Replacing residues in a nanobody against a DUF4065 protein

The target was a DUF4065 domain-containing protein from Haloarculaceae, possibly one domain of a longer chain. Its site combined helical surface, bearing acidic, basic and nonpolar side chains, with neighboring loops.

Target: MVELSDLSEREKWILRLLYAPIEGGSSSIEGKTRIVKGLFLIDRMFQNKLGGFAGTGFEFQPYKYGPFDESIYHALDRLEEDNLIEKHVNGQYQGNEFRLTVDGERLAREAFEELDEEEQELLIWIKGKHINQPVAQLLSFVYNRYPDMAENSEYTA

Starting nanobody: QVQLQESGGGLVQPGGSLRLSCAASGRTSNAYVMGWFRQAPGKGREFVASIFWIVGDTDYTDSVKGRFTISRDNAKNTMYLQMNNLKPEDTATYYCARTRARGKGRDPDYVEHWGQGTQVTVSS

Modelled complex:
């Protein structure tokens, strides 16, 4: 049985992102792009706005389609192997919806509750304000706010 | 307990300016939205502007965009509303308000703490 102490910081942040409660939202995220850019925004905004933030564990680099760390895909694979997340094909879209399983929701709640009040509120704000929006809007915000990540990008908004 | 104290209201001619202040006291985290609501006679309290404490992200009702600017001084735990190009329809009692980011920030029913109010009157 997987316990919270078995999870890396990277895995915990993915679970926290999926769990974070937003008005009218669910404990799921549609598409890897939202997960990748969402984790990037968490990493940068927590570092910028909160004192004492130890980091997400991710090391984002400017890739062809903006900020990316391939360890995100490895963390997603490990979480799926442990039956903490699952992928669902959305009938209206060609991308995967990432959802917490029952066990995943329990651990994600525990990981989210490790955060203090400021961390919880900032995460909820990031998810609602930027991640739970059209992908083009999310990408435009990322590039306009973090232009160093546009250095190698082929994206224009 | 959180206490909110407004100041800076007064009488001003159309086209004039005022700056409202809201000093916050009491133990609290920075995990809140602070804002301004206003109430004209015979009406409910309506949203004017807000600022997310941690990020500094702002929101404005349409009728004040471009004329009002909300800001914050973290060291003084004080929020400001700079009101320029004031119009007679801006006449109201202005209330400082605090709510959580997870609440409906424009809905007065979700405000956790209110100030006492300060009167703004725009009249020739």
């Amino acid at each position: 049985m997987v316990e919270l102490s078995d999870l890396s910081e990277r895995e915990k942040w993915i679970l926290r992102l999926l769990y974070a409660p937003i008005e009218g939202g669910s404990s799921s995220i549609e598409g890897k792009t939202r997960i990748v850019k969402g984790l990037f925004l968490i990493d940068r905004m927590f570092q910028n706005k909160l004192g004492g933030f130890a980091g997400t564990g991710f090391e984002f680099q400017p890739y062809k389609y903006g900020p990316f760390d391939e360890s995100i895909y490895h963390a997603l694979d490990r979480l799926e192997e442990d039956n903490l997340i699952e992928k669902h094909v959305n009938g209206q879209y060609q991308g995967n919806e990432f959802r917490l399983t029952v066990d995943g929701e329990r651990l994600a709640r525990e990981a989210f509750e490790e955060l203090d009040e400021e961390e919880q509120e900032l995460l909820i704000w990031i998810k609602g304000k930027h991640i739970n929006q059209p992908v083009a809007q999310l990408l435009s915000f990322v590039y306009n706010r973090y232009p160093d990540m546009a250095e190698n990008s082929e994206y224009t908004a | 307990q959180v206490q909110l104290q407004e100041s800076g209201g007064g009488l001003v001619q159309p086209g004039g300016s005022l700056r409202l202040s809201c000093a916050a006291s009491g133990r609290t985290s920075n995990a809140y939205v602070m804002g301004w609501f206003r109430q004209a006679p015979g009406k409910g309290r309506e949203f004017v502007a807000s600022i997310f404490w941690i990020v500094g992200d702002t929101d404005y009702t349409d009728s004040v965009k471009g004329r009002f600017t909300i800001s914050r001084d973290n060291a003084k735990n004080t929020m400001y509303l700079q009101m320029n190009n004031l119009k007679p329809e801006d006449t109201a009692t202005y209330y400082c308000a605090r709510t959580r980011a997870r609440g409906k920030g424009r809905d007065p029913d979700y405000v956790e703490h209110w100030g006492q109010g300060t009167q703004v009157t725009v009249s020739s």

All structures here were modeled, and every effect on binding is a prediction, not a measurement. Numbering runs sequentially along each chain, without an antibody scheme. Each mutant was built on the running best, initially the starting nanobody, and compared with it.

The first mutant, V55K, changed a CDR2 valine that rested against target W125. For this binder, the replacement was predicted to hinder binding severely, and no reliable pose emerged. A long, charged lysine may have been a poor substitute for a compact nonpolar group beside tryptophan.

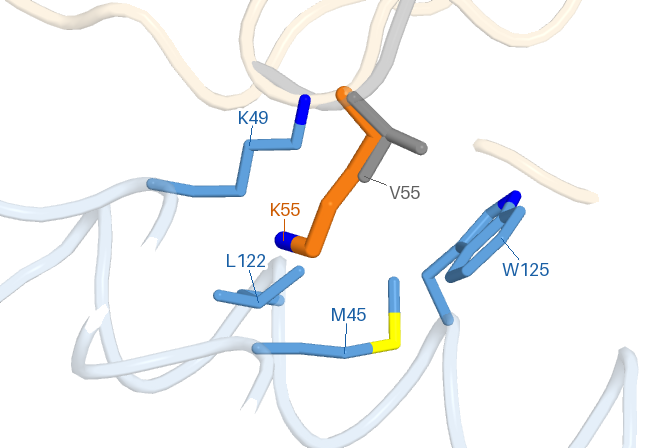
V55K overlaid on the earlier pose, with the old side chain gray, the new one orange, and target M45, K49, L122 and W125 blue. Dashes in these pictures mark polar contacts in a single prediction; some don't hold up in repeat predictions, and the text doesn't count them.

In I54R+R102V, the CDR2 isoleucine had touched target K49, E118 and L122, while the CDR3 arginine had paired with E121 and touched I124. Predicted affinity declined steeply. The model could not place the binder confidently, leaving each replacement's share unknown.

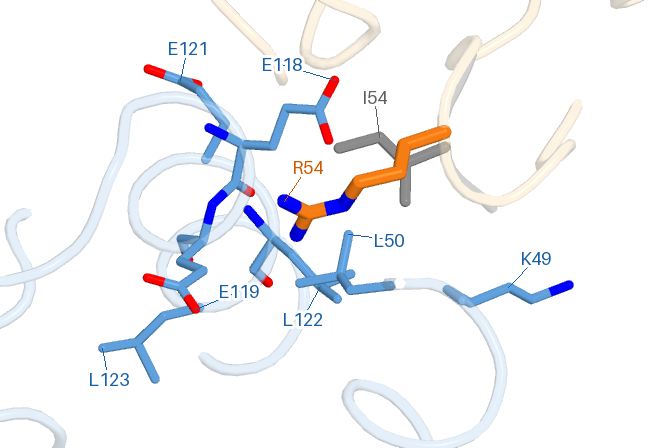
I54R overlaid on the earlier pose, near target K49, L50, E118 and L122.

F52I replaced a CDR2 ring that lay against target W125. This mutant was predicted to bind far less strongly. It had no dependable pose, but a branched isoleucine plausibly could not reproduce the ring's broad contact.

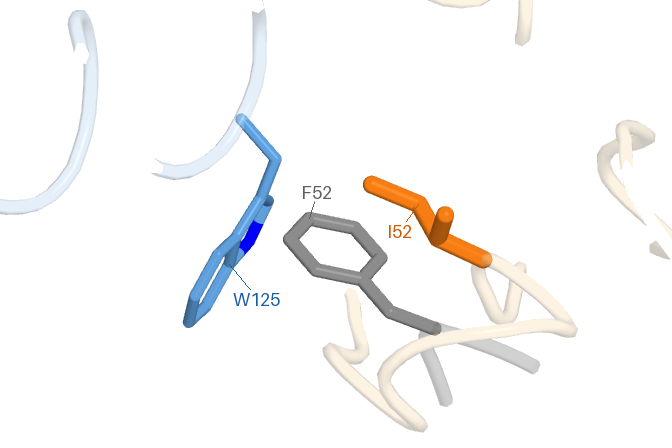
F52I beside target W125.

S29Y+Y32N+I54Q altered a CDR1 serine hydrogen-bonded to target E117, a tyrosine grazing E117, and the isoleucine beside K49, E118 and L122. Should the binder carry all three, its affinity was expected to fall sharply. With no trustworthy pose, the cause remained unresolved.

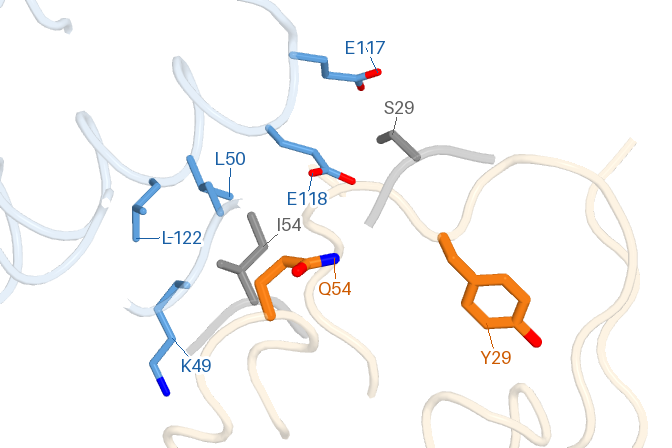
I54Q and S29Y overlaid on the earlier pose, near target K49, E117, E118 and L122.

V55W+R102Y put aromatic rings in place of the valine on target W125 and the arginine at E121 and I124. The pair was predicted to hinder binding greatly, and its placement was uncertain. Like V55K, it may have crowded position 55, although R102Y could also have contributed.

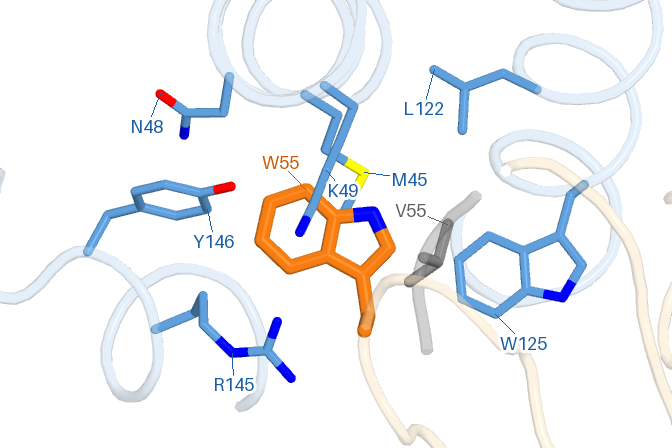
V55W among target M45, K49, L122 and W125.

D57E+A101P+K104L changed an aspartate that touched target W125 and paired with K129, an alanine against E121, and a lysine paired with E23. Predicted affinity improved, making this the running best. Binder E57 hydrogen-bonded to W125 and H130 and formed a salt bridge with R145, while binder D59 took over K129. P101 touched E121 and W125, and L104 lay across W125, G128 and K129. Longer acidic reach and added nonpolar contact may have outweighed lost CDR1 contacts with E117, but no replacement could be credited alone.

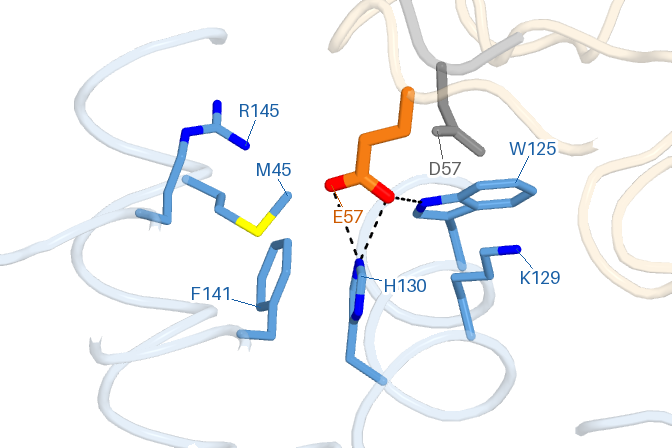
D57E with target W125, K129, H130 and R145.

G103D+D107G+Y110F changed three CDR3 residues around target E23: a glycine brushing it, an aspartate touching it despite their like charges, and a tyrosine resting on it. The mutant was predicted to bind much less strongly and lacked a credible pose. Moving a glycine may have disturbed the loop's shape, and D103 could have brought a new charge clash.

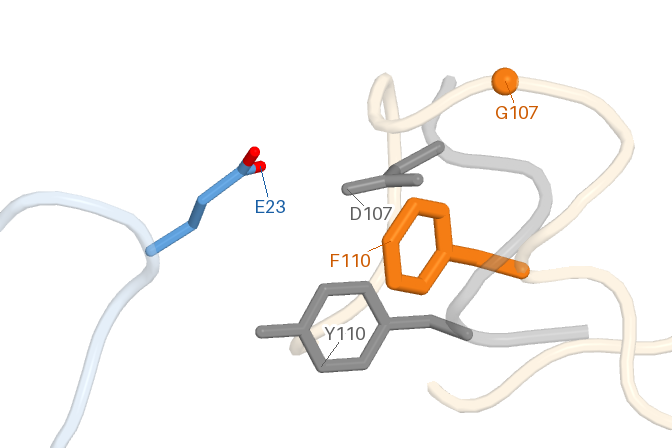
D107G and Y110F around target E23.

I54L replaced an isoleucine that by then touched only target K49. With leucine there, affinity was expected to rise, and the mutant became the running best. L54 reached L50 and L122 as well as K49. Shifting the branch one carbon farther from the backbone apparently let a side chain of equal size fit this nonpolar patch better.

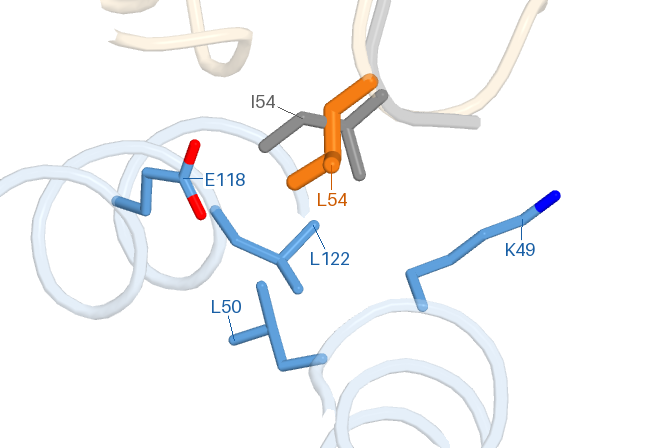
I54L among target K49, L50, E118 and L122.

A31G+R102I changed a CDR1 alanine against target E118 and E121, and an arginine that now lay on P21, I22 and I124 without its original salt bridge. Together they were predicted to help binding, and both entered the running best. The pose shifted: the backbones of binder G31 and Y32 hydrogen-bonded to E117 and E121 respectively, F52 gained E121 and I124, and I102 sat on P21, I22 and E23. Glycine may have allowed a closer approach while isoleucine suited the largely nonpolar loop, though neither was tested alone.

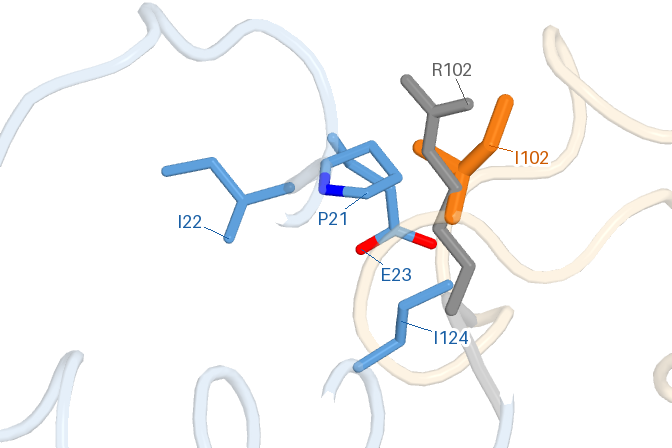
R102I with target P21, I22, E23 and I124.

G31H+P101M+L104S replaced the glycine bonded to target E117, the proline now on I124, and the leucine across W125, G128 and K129. Predicted affinity declined. H31 hydrogen-bonded to E121, M101 touched E121 and I124, and S104 made a backbone bond to E23, but retained only G128 of leucine's partners. Backbone bonds from binder Y32 and D107 also disappeared, so the new contacts apparently did not repay the losses.

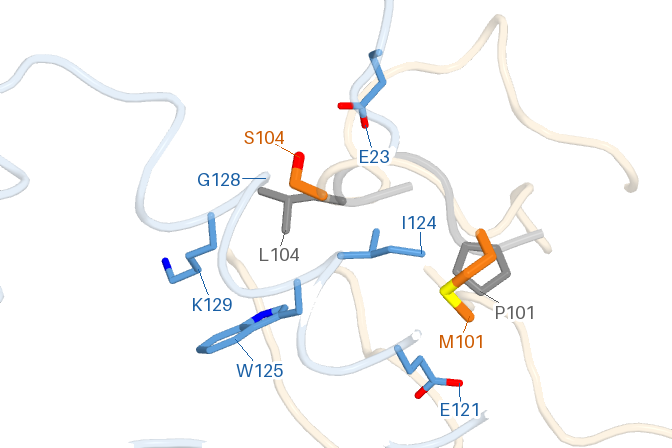
L104S and P101M near target E121, I124, W125, G128 and K129.

N30K changed a CDR1 asparagine that only skimmed target E117. The mutant was predicted to bind about as strongly and was not kept. Lysine likewise skimmed E117, suggesting that a nearby opposite charge offers little unless the two actually pair.

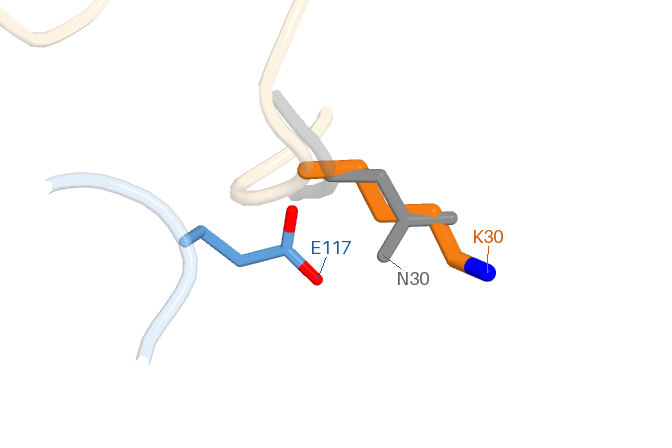
N30K near target E117.

N30Q+L54P changed that asparagine along with the leucine, which since the pose shift had touched target E117, E118 and E121 and bonded to E121 through its backbone. With both, affinity was expected to fall steeply. Q30 stayed peripheral, P54 merely grazed E118, and binder V55 lost its backbone bond to K49. Proline was the likelier cause, being shorter and lacking a backbone NH to donate.

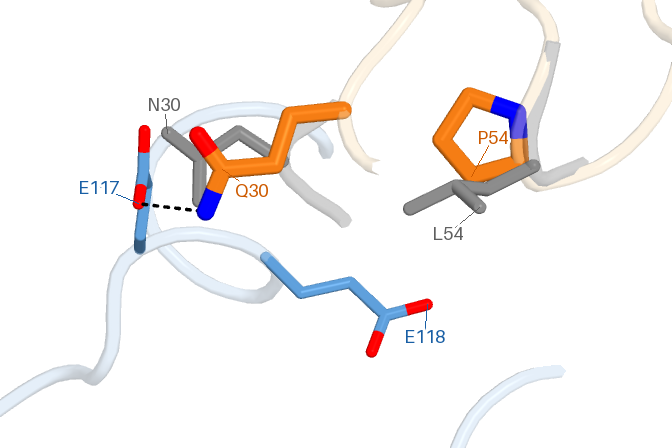
L54P and N30Q near target E117 and E118, with the old binder overlaid on the new pose.

L54I+L104F restored isoleucine beside target E117, E118 and E121 and enlarged the leucine on W125, G128 and K129. The combination was predicted to hinder binding severely and gave no convincing pose. Isoleucine had already fared less well at 54, and a rigid ring at 104 may have fitted poorly, but their effects were inseparable.

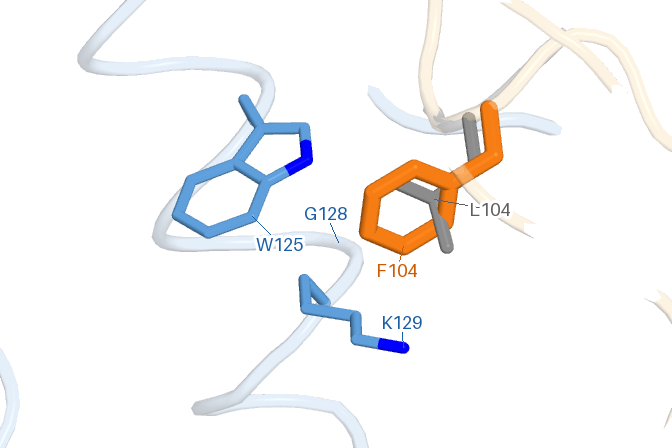
L104F beside target W125, G128 and K129.

E57D+I102G shortened the glutamate, now paired with target K49 and touching W125, and removed the side chain lying on P21, I22 and E23. Computed affinity declined greatly. In a shifted pose, D57 made only glancing contacts, G102 offered just a backbone bond to E23, and binder F52 lost E121 and I124. Both positions probably needed their reach, and new CDR1 bonds did not compensate.

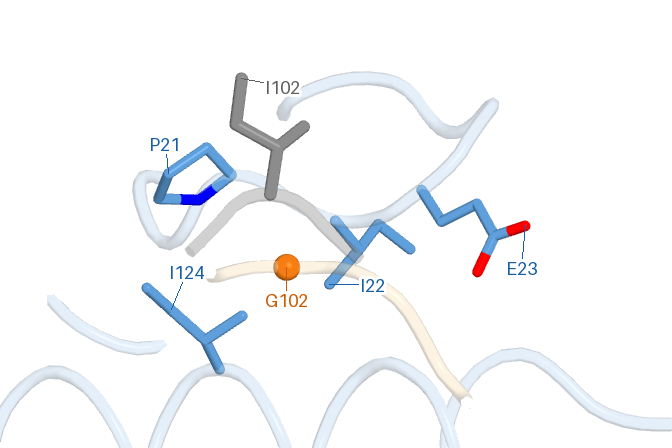
I102G with target P21, I22, E23 and I124.

F52L replaced the ring spanning target E121, I124 and W125. This mutant was predicted to bind far less strongly. Leucine retained E121 and W125 and exchanged I124 for L122, but binder Y32 and L54 lost their backbone bonds to E121. Taken with F52I, this suggested that the ring's shape helped seat the surrounding loops.

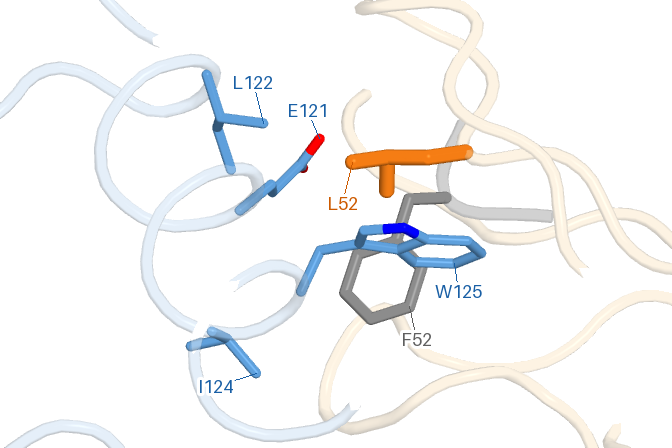
F52L among target E121, L122, I124 and W125.

G103N added a side chain to a glycine whose backbone bonded to that of target P21. Should the binder carry it, affinity was expected to fall. N103 found no lasting contact, I102 left P21, and binder G105 and R106 lost their backbone bonds to E23. The turn probably depended on glycine's small size or conformational freedom.

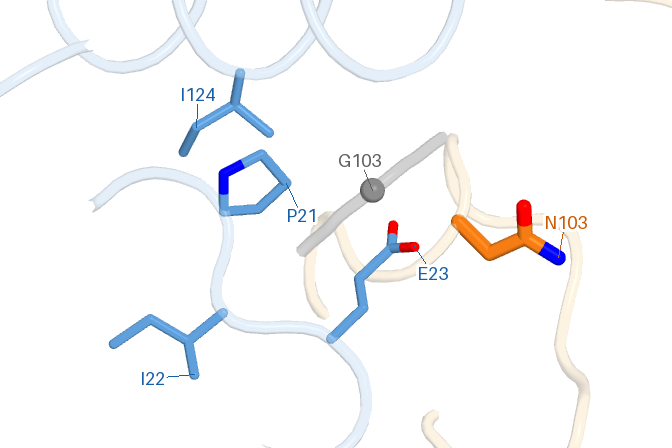
G103N near target P21, I22, E23 and I124.

Y32F+G105Y changed two residues whose backbones bonded to target E121 and E23 respectively. The pair was predicted to hinder binding greatly, leaving no reliable pose. A bulky ring at 105 may have distorted CDR3, although a role for the hydroxyl lost at 32 could not be excluded.

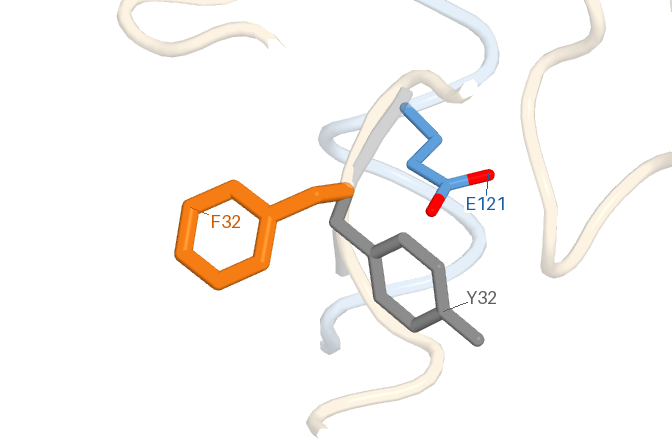
Y32F overlaid on the earlier pose, beside target E121.

The overall best was A31G+I54L+D57E+A101P+R102I+K104L, predicted to bind far better than the start, with a confidently modeled interface.

Final nanobody: QVQLQESGGGLVQPGGSLRLSCAASGRTSNGYVMGWFRQAPGKGREFVASIFWLVGETDYTDSVKGRFTISRDNAKNTMYLQMNNLKPEDTATYYCARTRPIGLGRDPDYVEHWGQGTQVTVSS

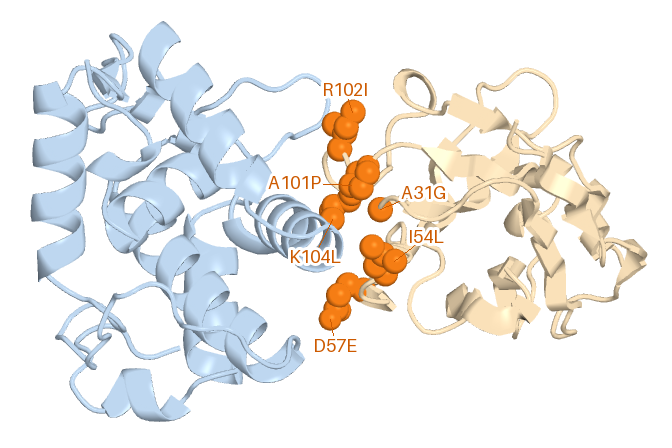
The final complex, with the target pale blue, the binder pale orange, and side chains that differ from the start as orange spheres.

Against this target, the predictions favored nonpolar contact along the helix carrying E121, I124 and W125. Single replacements supported an aromatic ring at binder position 52, leucine at 54 and compact valine at 55. Combined replacements, whose individual worth was less certain, favored proline at 101 on target I124, leucine at 104 on W125, and isoleucine at 102 on the P21 to E23 loop. Binder acids E57 and D59 paired with target K49 and K129.

The target's glutamates were met largely by backbone hydrogen bonds, from binder G31 and Y32 to E117 and E121, and from residues 105 to 107 to E23. The predictions accordingly favored keeping glycine at 103, and more tentatively at 31 and 105, while a positive charge at 30 added nothing evident. They argued against aliphatic substitutes at 52, lysine at 55 and, less directly, polar residues or proline at 54, bulk at 55, and shortened side chains at 57, 102 and 104.